# Designing a minibinder against an SMI1/KNR4 family protein

The target is an SMI1/KNR4 family protein from Gammaproteobacteria.

Target sequence: MSMCHTIDGVIMDIQNKIDIVRKNGHEVWVSGGVSLDAIETLEDKMGIQLPILLKEFLLEFGALGIYDCFLSGISELDPLSLSGGNIYADTCFLREDYPNLGENLWVLQLNEDGAYCLDTAEKSSNGEFAIVSFESGNSKVVYNSFPEFLTGYFKPWIES

Starting binder, a 63-residue minibinder: SERRQLALNQYKFNIIAKSMGVPESEIDGAFEELLEEARRFGMKSDFVDYAQDFLERYIAARQ

Predicted complex (target, then binder):
């Protein structure tokens, strides 16, 4: 019997974090995984392949939310829908407010004053993209990978 | 802005509704029903709590 792959271990770790957040009394929303075809439609529009761990997250969980803090997913019916809650729509919406938003930035989480975005300009040696915080027309790198971003996303709810 | 707030509410509603098992094809219609209810009677809670309560009623009415 072979050991779990690192990706499978990451997915099990995410589920464990969700379980902890719920035990702490916080509501967790999981929209449900999407098909590979939906992901490929988005990738074609983006002109890149998603980092493997983000892709596996979307396949297994889709979108995620903890109380009032949500992560964008992908629409199965129309991955390029402009109805919010999917990466494509949320990015288009942010670009309407900030027409100079770089073409390489794609929304992972909309906030009141901006967003956390995947920065697709340069892939690291690990196959990951940086995560930037975009606020009031300014961006800065805040994480070096999607797993680090996701760990930061869970942290306030696990430690409360 | 009002446009940004509506988009954020749609964003949250879509994820909550999928999580509660509402078919994706129904979600836009359900959101319009929520908006009409809120327009007529107001919201007595923050949006996430209101959306959850609305969706519980929406789902119950269709069982």
């Amino acid at each position: 019997m072979s050991m779990c792959h690192t990706i499978d271990g990451v997915i099990m770790d995410i589920q464990n974090k969700i379980d902890i957040v719920r035990k702490n009394g916080h509501e967790v929303w999981v929209s449900g995984g999407v098909s590979l075809d939906a992901i490929e439609t988005l990738e074609d529009k983006m002109g890149i392949q998603l980092p493997i761990l983000l892709k596996e997250f979307l396949l297994e969980f889709g979108a995620l939310g903890i109380y009032d803090c949500f992560l964008s997913g992908i629409s199965e019916l129309d991955p390029l829908s402009l109805s919010g809650g999917n990466i494509y729509a949320d990015t288009c919406f942010l670009r309407e407010d900030y027409p100079n938003l770089g073409e390489n930035l794609w929304v992972l989480q909309l906030n009141e004053d901006g967003a956390y975005c995947l920065d697709t300009a340069e892939k690291s040696s690990n196959g990951e993209f940086a995560i930037v915080s975009f606020e009031s027309g300014n961006s800065k790198v805040v994480y070096n990978s999607f797993p680090e971003f996701l760990t930061g996303y869970f942290k306030p709810w696990i430690e409360s | 802005s009002e446009r940004r707030q509506l988009a954020l509410n749609q964003y949250k509603f879509n994820i909550i509704a999928k999580s509660m098992g509402v078919p994706e094809s129904e979600i836009d219609g359900a959101f319009e029903e929520l908006l009409e209810e809120a327009r007529r009677f107001g919201m007595k809670s923050d949006f996430v709590d209101y959306a959850q309560d609305f969706l519980e009623r929406y789902i119950a009415a269709r069982q």

Every structure and binding effect described here comes from computation, and none has been measured.

## The two edges of the interface

What do R4H and Q52K do together? In the binder's first helix, Arg4 lies against the target's Phe93, forms a salt bridge with Asp97 and hydrogen bonds to the backbone of Asn111 and Glu112. Gln52, in the third helix, rests on the target's Trp29.

Predicted affinity increases, and this design becomes the reference. His4 keeps Phe93 and hydrogen bonds to Asp97, while Lys52 keeps Trp29 and adds a salt bridge to Glu27. The new charge pair may help, but the trial cannot separate the two mutations.

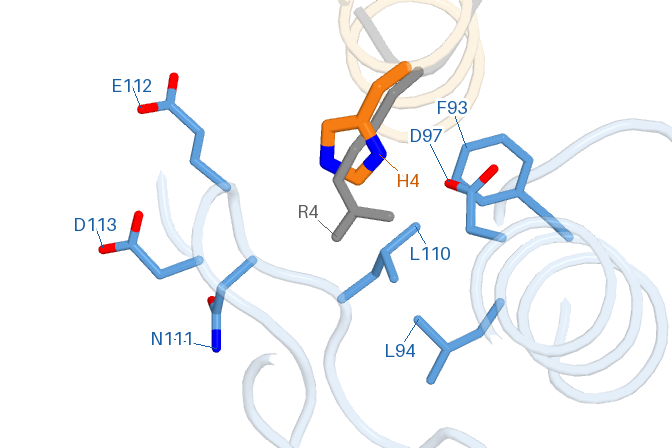
R4H near the target's Phe93 and Asp97, with the old side chain in gray, the new one in orange and target residues in blue. Dashes in these pictures mark polar contacts in a single prediction; some don't hold up in repeat predictions, and the text doesn't count them.

How does the reference respond to R3K, K18Y and S25Q? The binder's Arg3 touches the target's Phe93 and pairs with Glu96 and Asp97. Lys18 rests on the target's Ser31, and Ser25 grazes Leu77.

The variant is predicted to bind much more weakly. Tyr18 still meets Ser31, but Lys3 and Gln25 find no lasting partner, and the binder shifts position. Lysine may be a poor substitute for arginine's broad charged tip, although the shift makes blame hard to assign.

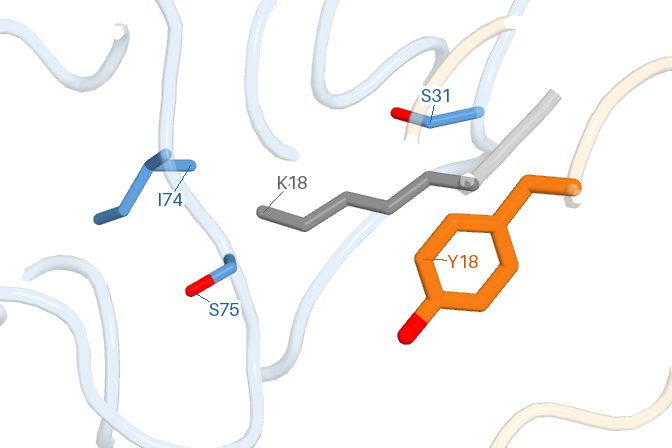
K18Y beside the target's Ser31, Ile74 and Ser75.

## The second helix and the target's loops

What happens with E24Q, S25I and D28A? All sit in the binder's second helix. Glu24 hydrogen bonds to the target's Ser75 and the backbone of Glu76 and Leu77, Ser25 brushes Leu77, and Asp28 hydrogen bonds to Ser83.

Predicted affinity decreases sharply. Gln24 retains only a contact with Leu77, Ile25 and Ala28 do not engage, and the binder's Asn14 also loses its bond to Ser83. Removing both carboxylates plausibly loosens the polar network along these loops.

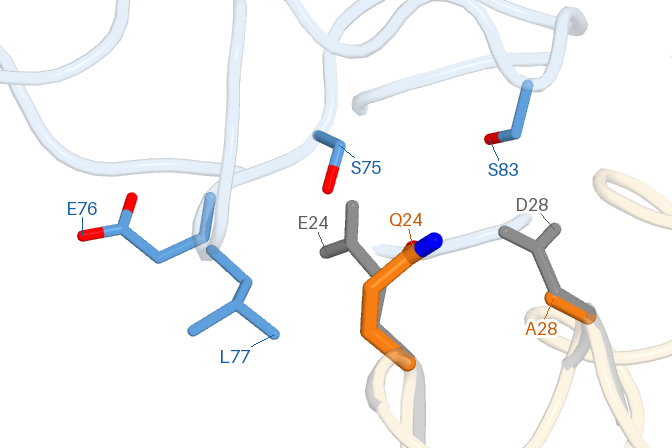
E24Q and D28A facing the target's Ser75, Glu76, Leu77 and Ser83.

## Around Phe93, Trp29 and Ser31

What if H4R and K52Q restore the starting residues, alongside E56D? The binder's His4 contacts the target's Phe93 and Asp97, Lys52 contacts Glu27 and Trp29, and Glu56 has no regular partner.

The predicted effect is negative. Arg4 regains its salt bridge and backbone bonds, Gln52 only skims Glu27 and Trp29, and Asp56 stays out of contact. The result mirrors the first trial and shows that extra hydrogen bonds at one position do not guarantee a better design.

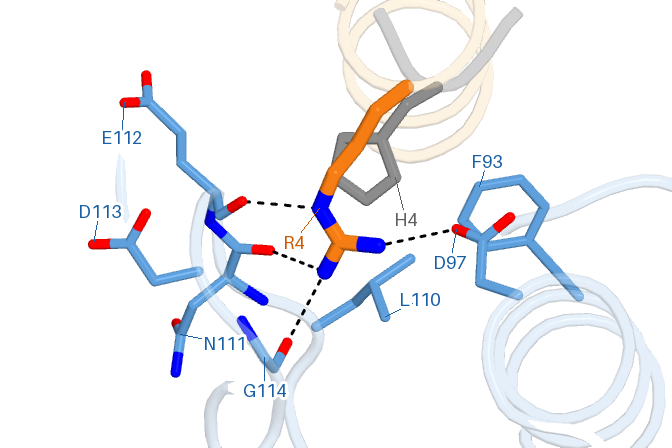
H4R among the target's Phe93, Asp97, Asn111 and Glu112.

How do H4N, I16V and K18R fare? In the first helix, His4 meets the target's Phe93 and Asp97, Ile16 lies across Trp29 and Phe70, and Lys18 touches Ser31.

This combination is predicted to destabilize the complex. Val16 and Arg18 keep the same partners, but Asn4 hardly reaches its own, and the binder's Glu24 loses its backbone bonds to the target. Smaller side chains at 4 and 16 may cover the aromatic surfaces less well.

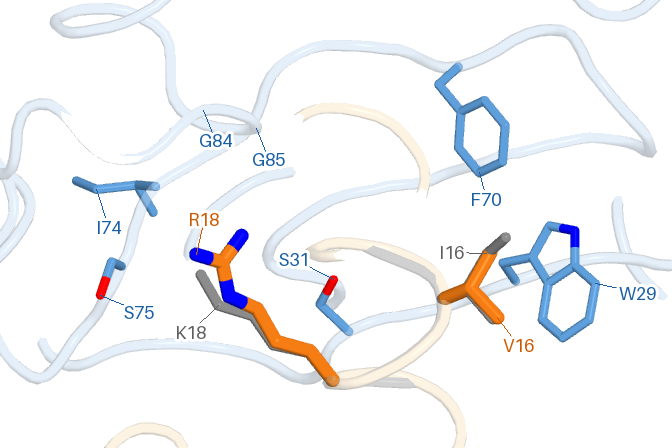
K18R and I16V near the target's Ser31, Trp29 and Phe70.

What comes of S19Y with D46V? The binder's Ser19 sits against the target's Trp29 and Val30, hydrogen bonding to the Val30 backbone. Asp46, in a binder loop, hydrogen bonds to the target's Tyr67.

There is a large decrease in predicted affinity. Tyr19 touches the same residues without the hydrogen bond, and Val46 loses Tyr67. A bulky ring so close to the target's strand may disturb the fit, which would explain why contacts also disappear farther along the first helix.

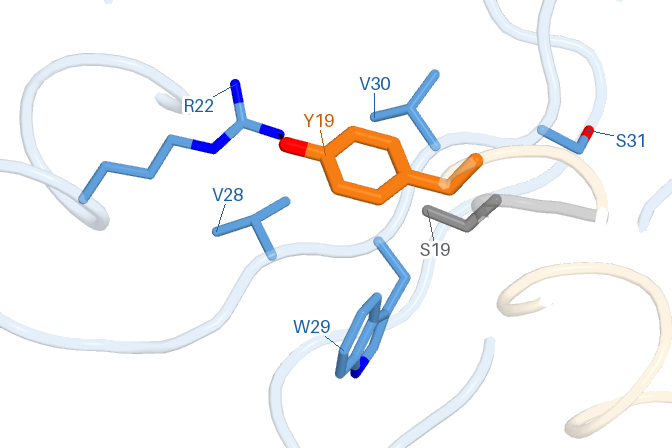
S19Y against the target's Trp29, Val30 and Ser31.

And S19D with M20Q? The binder's Ser19 contacts the target's Trp29 and Val30, and its neighbor Met20 also leans on Trp29.

The pair is predicted to destabilize the complex strongly. Asp19 preserves the backbone hydrogen bond, while Gln20 nearly loses Trp29. The likely cost is polarity: a charge pressed against a largely nonpolar patch, and an amide in place of methionine's greasy tip.

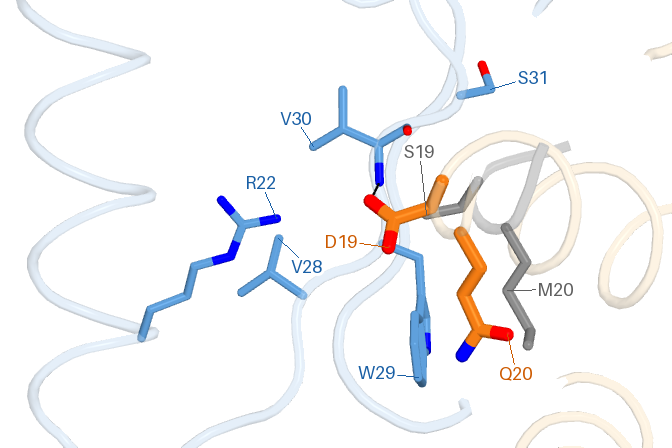
S19D and M20Q beside the target's Trp29 and Val30.

## The center of the interface and the Trp29 strand

What follows from Y11A, S19A and R39E? The binder's Tyr11 reaches the target's Phe70, Ser72, Gly85, Asp90 and Leu110, with hydrogen bonds to the backbone of Phe70 and Leu110. Ser19 meets Trp29 and Val30, while Arg39, in the second helix, makes no sustained target contact.

This design is predicted to bind more tightly and becomes the new reference, carrying all three mutations forward. Ala11 touches only the target's Gly84, which the binder's Gln10 now reaches too. Ala19 keeps its neighbors without the hydrogen bond, and Glu39 stays clear. Lost contacts cannot explain a gain, but perhaps the helix seats more comfortably without tyrosine's bulk.

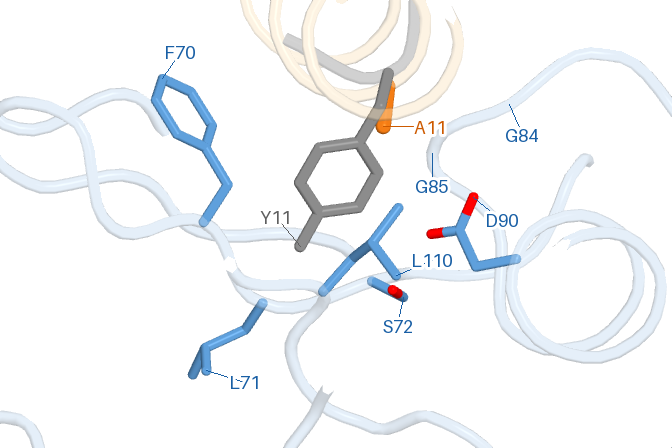
Y11A among the target's Phe70, Gly84, Asp90 and Leu110.

What do the reversions E39R and K52Q do here? The binder's Glu39 has no target partner, and Lys52 contacts the target's Trp29 and pairs with Glu27.

Predicted affinity is essentially unchanged, so the reference stays. Arg39 makes no contact either, and Gln52 keeps only Trp29. In this background, neither the charge at 39 nor the Glu27 salt bridge seems essential.

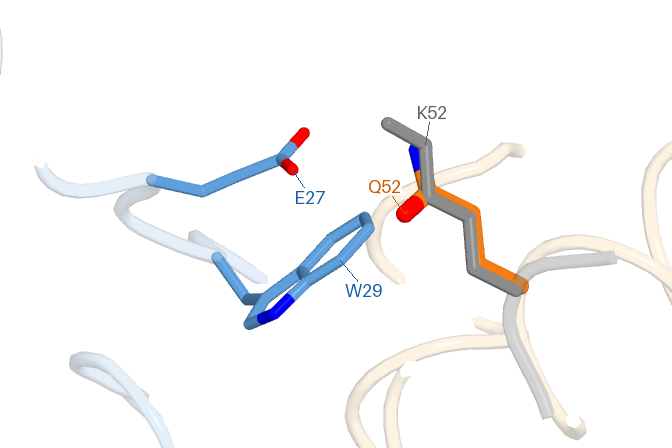
K52Q next to the target's Glu27 and Trp29.

How about Q5E, A19S and K52Q? The binder's Gln5 brushes the target's Glu112, Ala19 rests on Trp29 and Val30, and Lys52 meets Glu27 and Trp29.

The predicted effect is neutral. Glu5 makes no contact, Gln52 gives up Glu27, and Ser19 recovers its bond to the Val30 backbone. Serine and alanine look interchangeable at 19. Together with the previous trial, this hints that Y11A drove the earlier gain, though it is never tested alone.

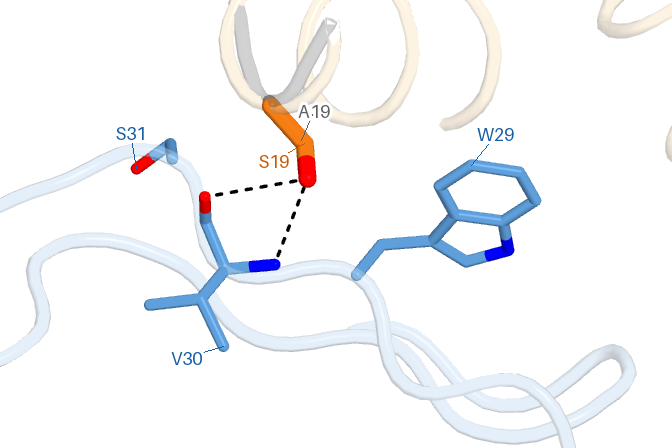
A19S beside the target's Trp29, Val30 and Ser31.

What is the effect of R3Q, I16L and K52R? The binder's Arg3 forms salt bridges with the target's Glu96 and Asp97, Ile16 spans Trp29 and Phe70, and Lys52 pairs with Glu27.

The variant is predicted to bind more weakly. Arg52 preserves its salt bridge, but Gln3 merely grazes Phe93, Leu16 misses Phe70, and the binder's Met20 comes off Trp29. Either the missing charge at 3 or the altered shape at 16 could be responsible.

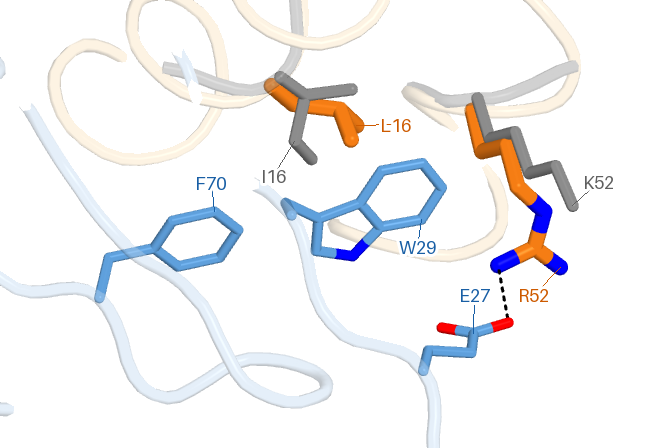
K52R and I16L around the target's Glu27, Trp29 and Phe70.

## Along Ser75 and Leu77

What changes with S1P and E24D? Ser1, at the binder's tip, lightly touches the target's Asp97. Glu24 lies against Leu77 and hydrogen bonds to Ser75 and the Glu76 backbone.

Predicted affinity holds about level, and the reference is kept. Pro1 is out of contact, and the shorter Asp24 retains only Leu77. Glutamate's hydrogen bonds therefore appear dispensable, at least while the side chain stays acidic.

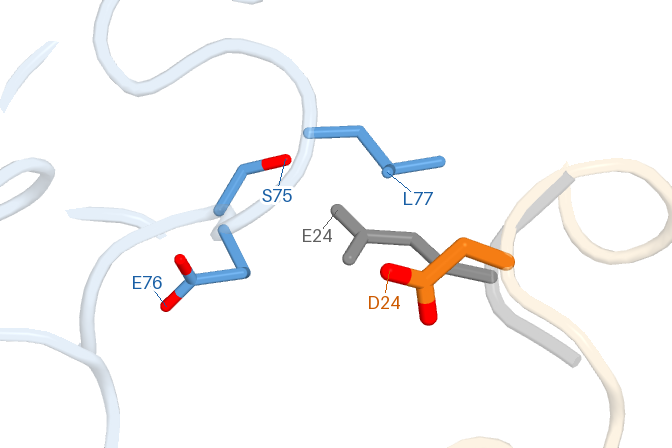
E24D near the target's Ser75, Glu76 and Leu77.

What about the charge reversals K18E, E24K and D28K? The binder's Lys18 touches the target's Ser31, Glu24 holds the loop from Ser75 to Leu77, and Asp28 hydrogen bonds to Ser83.

Predicted affinity decreases. Glu18 stays on Ser31, Lys24 keeps only Leu77, and Lys28 disengages. The binder's Asn14 trades the side chain of Ser83 for its backbone. As with D28A, replacing Asp28 coincides with a disturbed Asn14, suggesting that they work together.

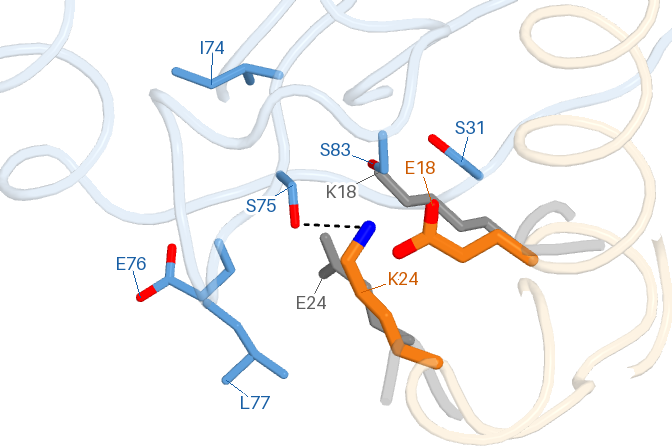
E24K and K18E with the target's Ser31, Ser75 and Leu77.

## The length of the first helix

How do H4I, A19V and E24H play out? In this reference, His4 lies against the target's Phe93 and Glu112 and hydrogen bonds to the backbone of Asn111 and Glu112. Ala19 meets Trp29 and Val30, and Glu24 the Ser75 loop.

The predicted effect is strongly negative. Ile4, unable to make side-chain hydrogen bonds, moves to the target's Asp97 and Tyr98, and His24 keeps only Leu77. Val19 stays put, but the binder's Met20 loses Trp29, so even valine may crowd that spot.

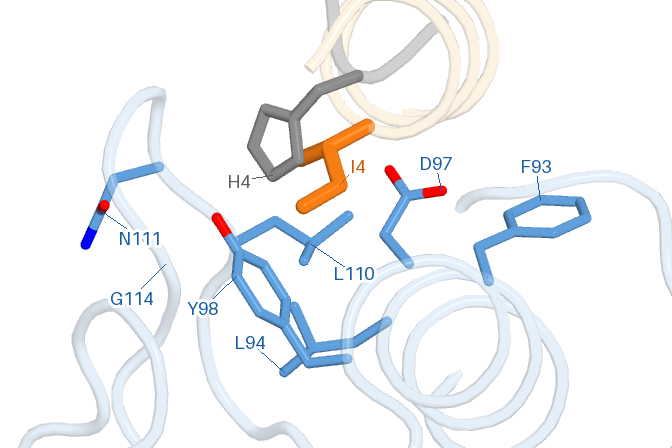
H4I among the target's Phe93, Asp97, Tyr98 and Asn111.

What happens under L8E, K18Q and A19G? The binder's Leu8 nestles against the target's Leu110 and Glu112, Lys18 touches Ser31, and Ala19 rests on Trp29 and Val30.

The design is predicted to bind far more weakly. Gln18 keeps Ser31, but Glu8 loses Leu110 and Gly19 loses Trp29. Glu8 probably suffers from placing a negative charge near Glu112, while glycine removes a useful methyl group and tends to loosen helices.

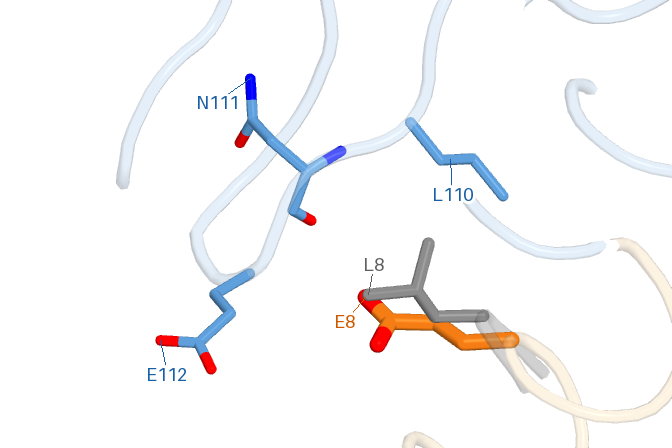
L8E beside the target's Leu110, Asn111 and Glu112.

How do H4Q, L8Q and E24D compare with the reference? The binder's His4 contacts the target's Phe93, Asn111 and Glu112, Leu8 contacts Leu110 and Glu112, and Glu24 holds the Ser75 loop.

They are predicted to destabilize the complex. Gln4 hydrogen bonds to Asp97 and Gln8 to the Asn111 backbone, leaving Phe93 and Leu110 behind. Asp24 again keeps only Leu77. Since E24D was tolerated earlier, the lost nonpolar contacts are the likelier cause.

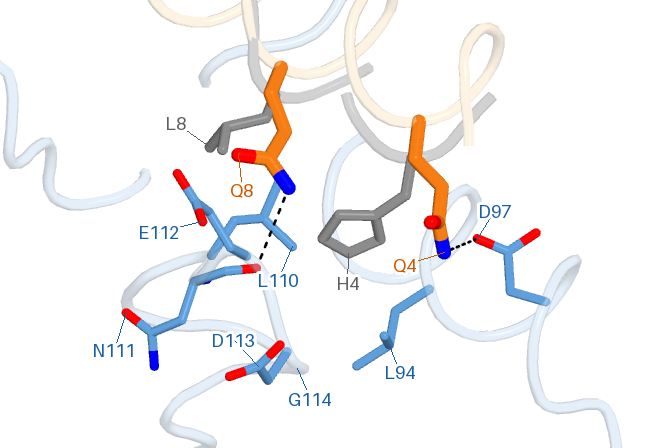
H4Q and L8Q near the target's Asp97, Leu110 and Asn111.

What do H4R and A19S do in this background? His4 sits against the target's Phe93 and Glu112, with bonds to the nearby backbone, and Ala19 against Trp29 and Val30.

Predicted affinity stays about the same, as does the reference. Arg4 keeps Phe93 and Glu112 and adds a salt bridge to Asp97, while Ser19 bonds to the Val30 backbone. Arginine and histidine both offer a flat group that donates hydrogen bonds, which may be what position 4 needs.

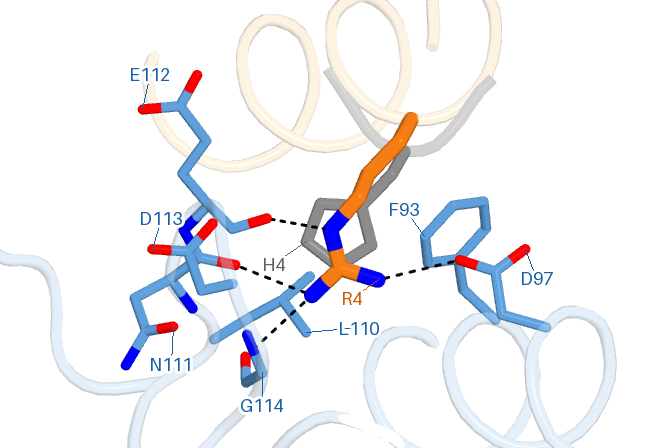
H4R with the target's Phe93, Asp97 and Glu112.

What results from N14H, I16Y and K18S? The binder's Asn14 hydrogen bonds to the target's Ser83 and the Gly84 backbone, Ile16 spans Trp29 and Phe70, and Lys18 touches Ser31.

The variant is predicted to bind more weakly. His14 bonds to the Ser83 backbone instead, and Ser18 keeps Ser31. Tyr16 stays on Trp29 and reaches the Tyr67 backbone but leaves Phe70, as does the binder's Val48. The new bonds apparently fail to compensate for the original fit.

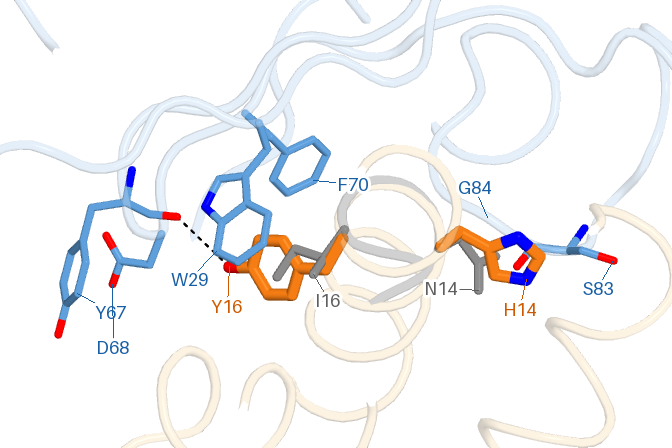
N14H and I16Y near the target's Ser83, Gly84, Trp29 and Phe70.

## What this target wants

The best design carries R4H, Y11A, S19A, R39E and Q52K. It is predicted to bind much more tightly than the starting binder, with a confidently modelled interface.

Final sequence: SERHQLALNQAKFNIIAKAMGVPESEIDGAFEELLEEAERFGMKSDFVDYAKDFLERYIAARQ

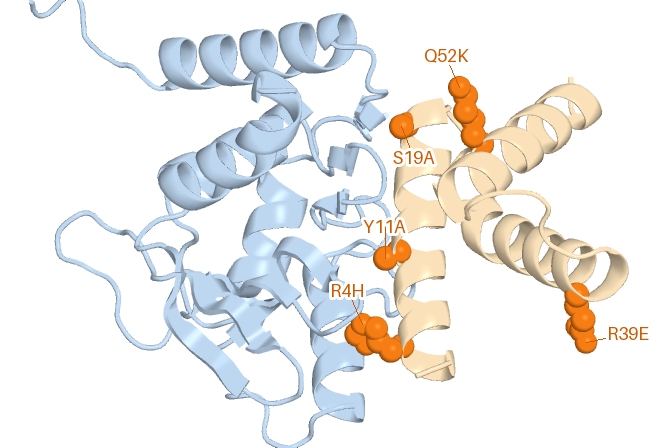
The final complex, with the target in pale blue, the binder in pale orange and side chains that differ from the start as orange spheres.

Because the mutations come in groups, preferences at single positions are inferences. The predictions favor a first helix that carries most of the interface. At one end, they favor Arg3 facing the target's Glu96 and Asp97, histidine or arginine at 4 against Phe93, and Leu8 on Leu110. In the middle, the favored designs have a small alanine at 11, Asn14 bonded to the target's Ser83 and Gly84, and Ile15, never varied, against Phe70.

Around the target's Trp29, the predictions favor the binder's Ile16 and Met20, with alanine or serine at 19. In the second helix, they favor an acidic residue at 24 and Asp28 by the target's Ser83. Positions 1, 5, 39 and 52 look forgiving in the final design.

The predictions argue against bulk, charge or glycine at 19, polar replacements at 8 and 20, reshaping Ile16, and removing the charges at 3, 24 and 28. Overall, they favor side chains that fit closely over those that simply add hydrogen bonds.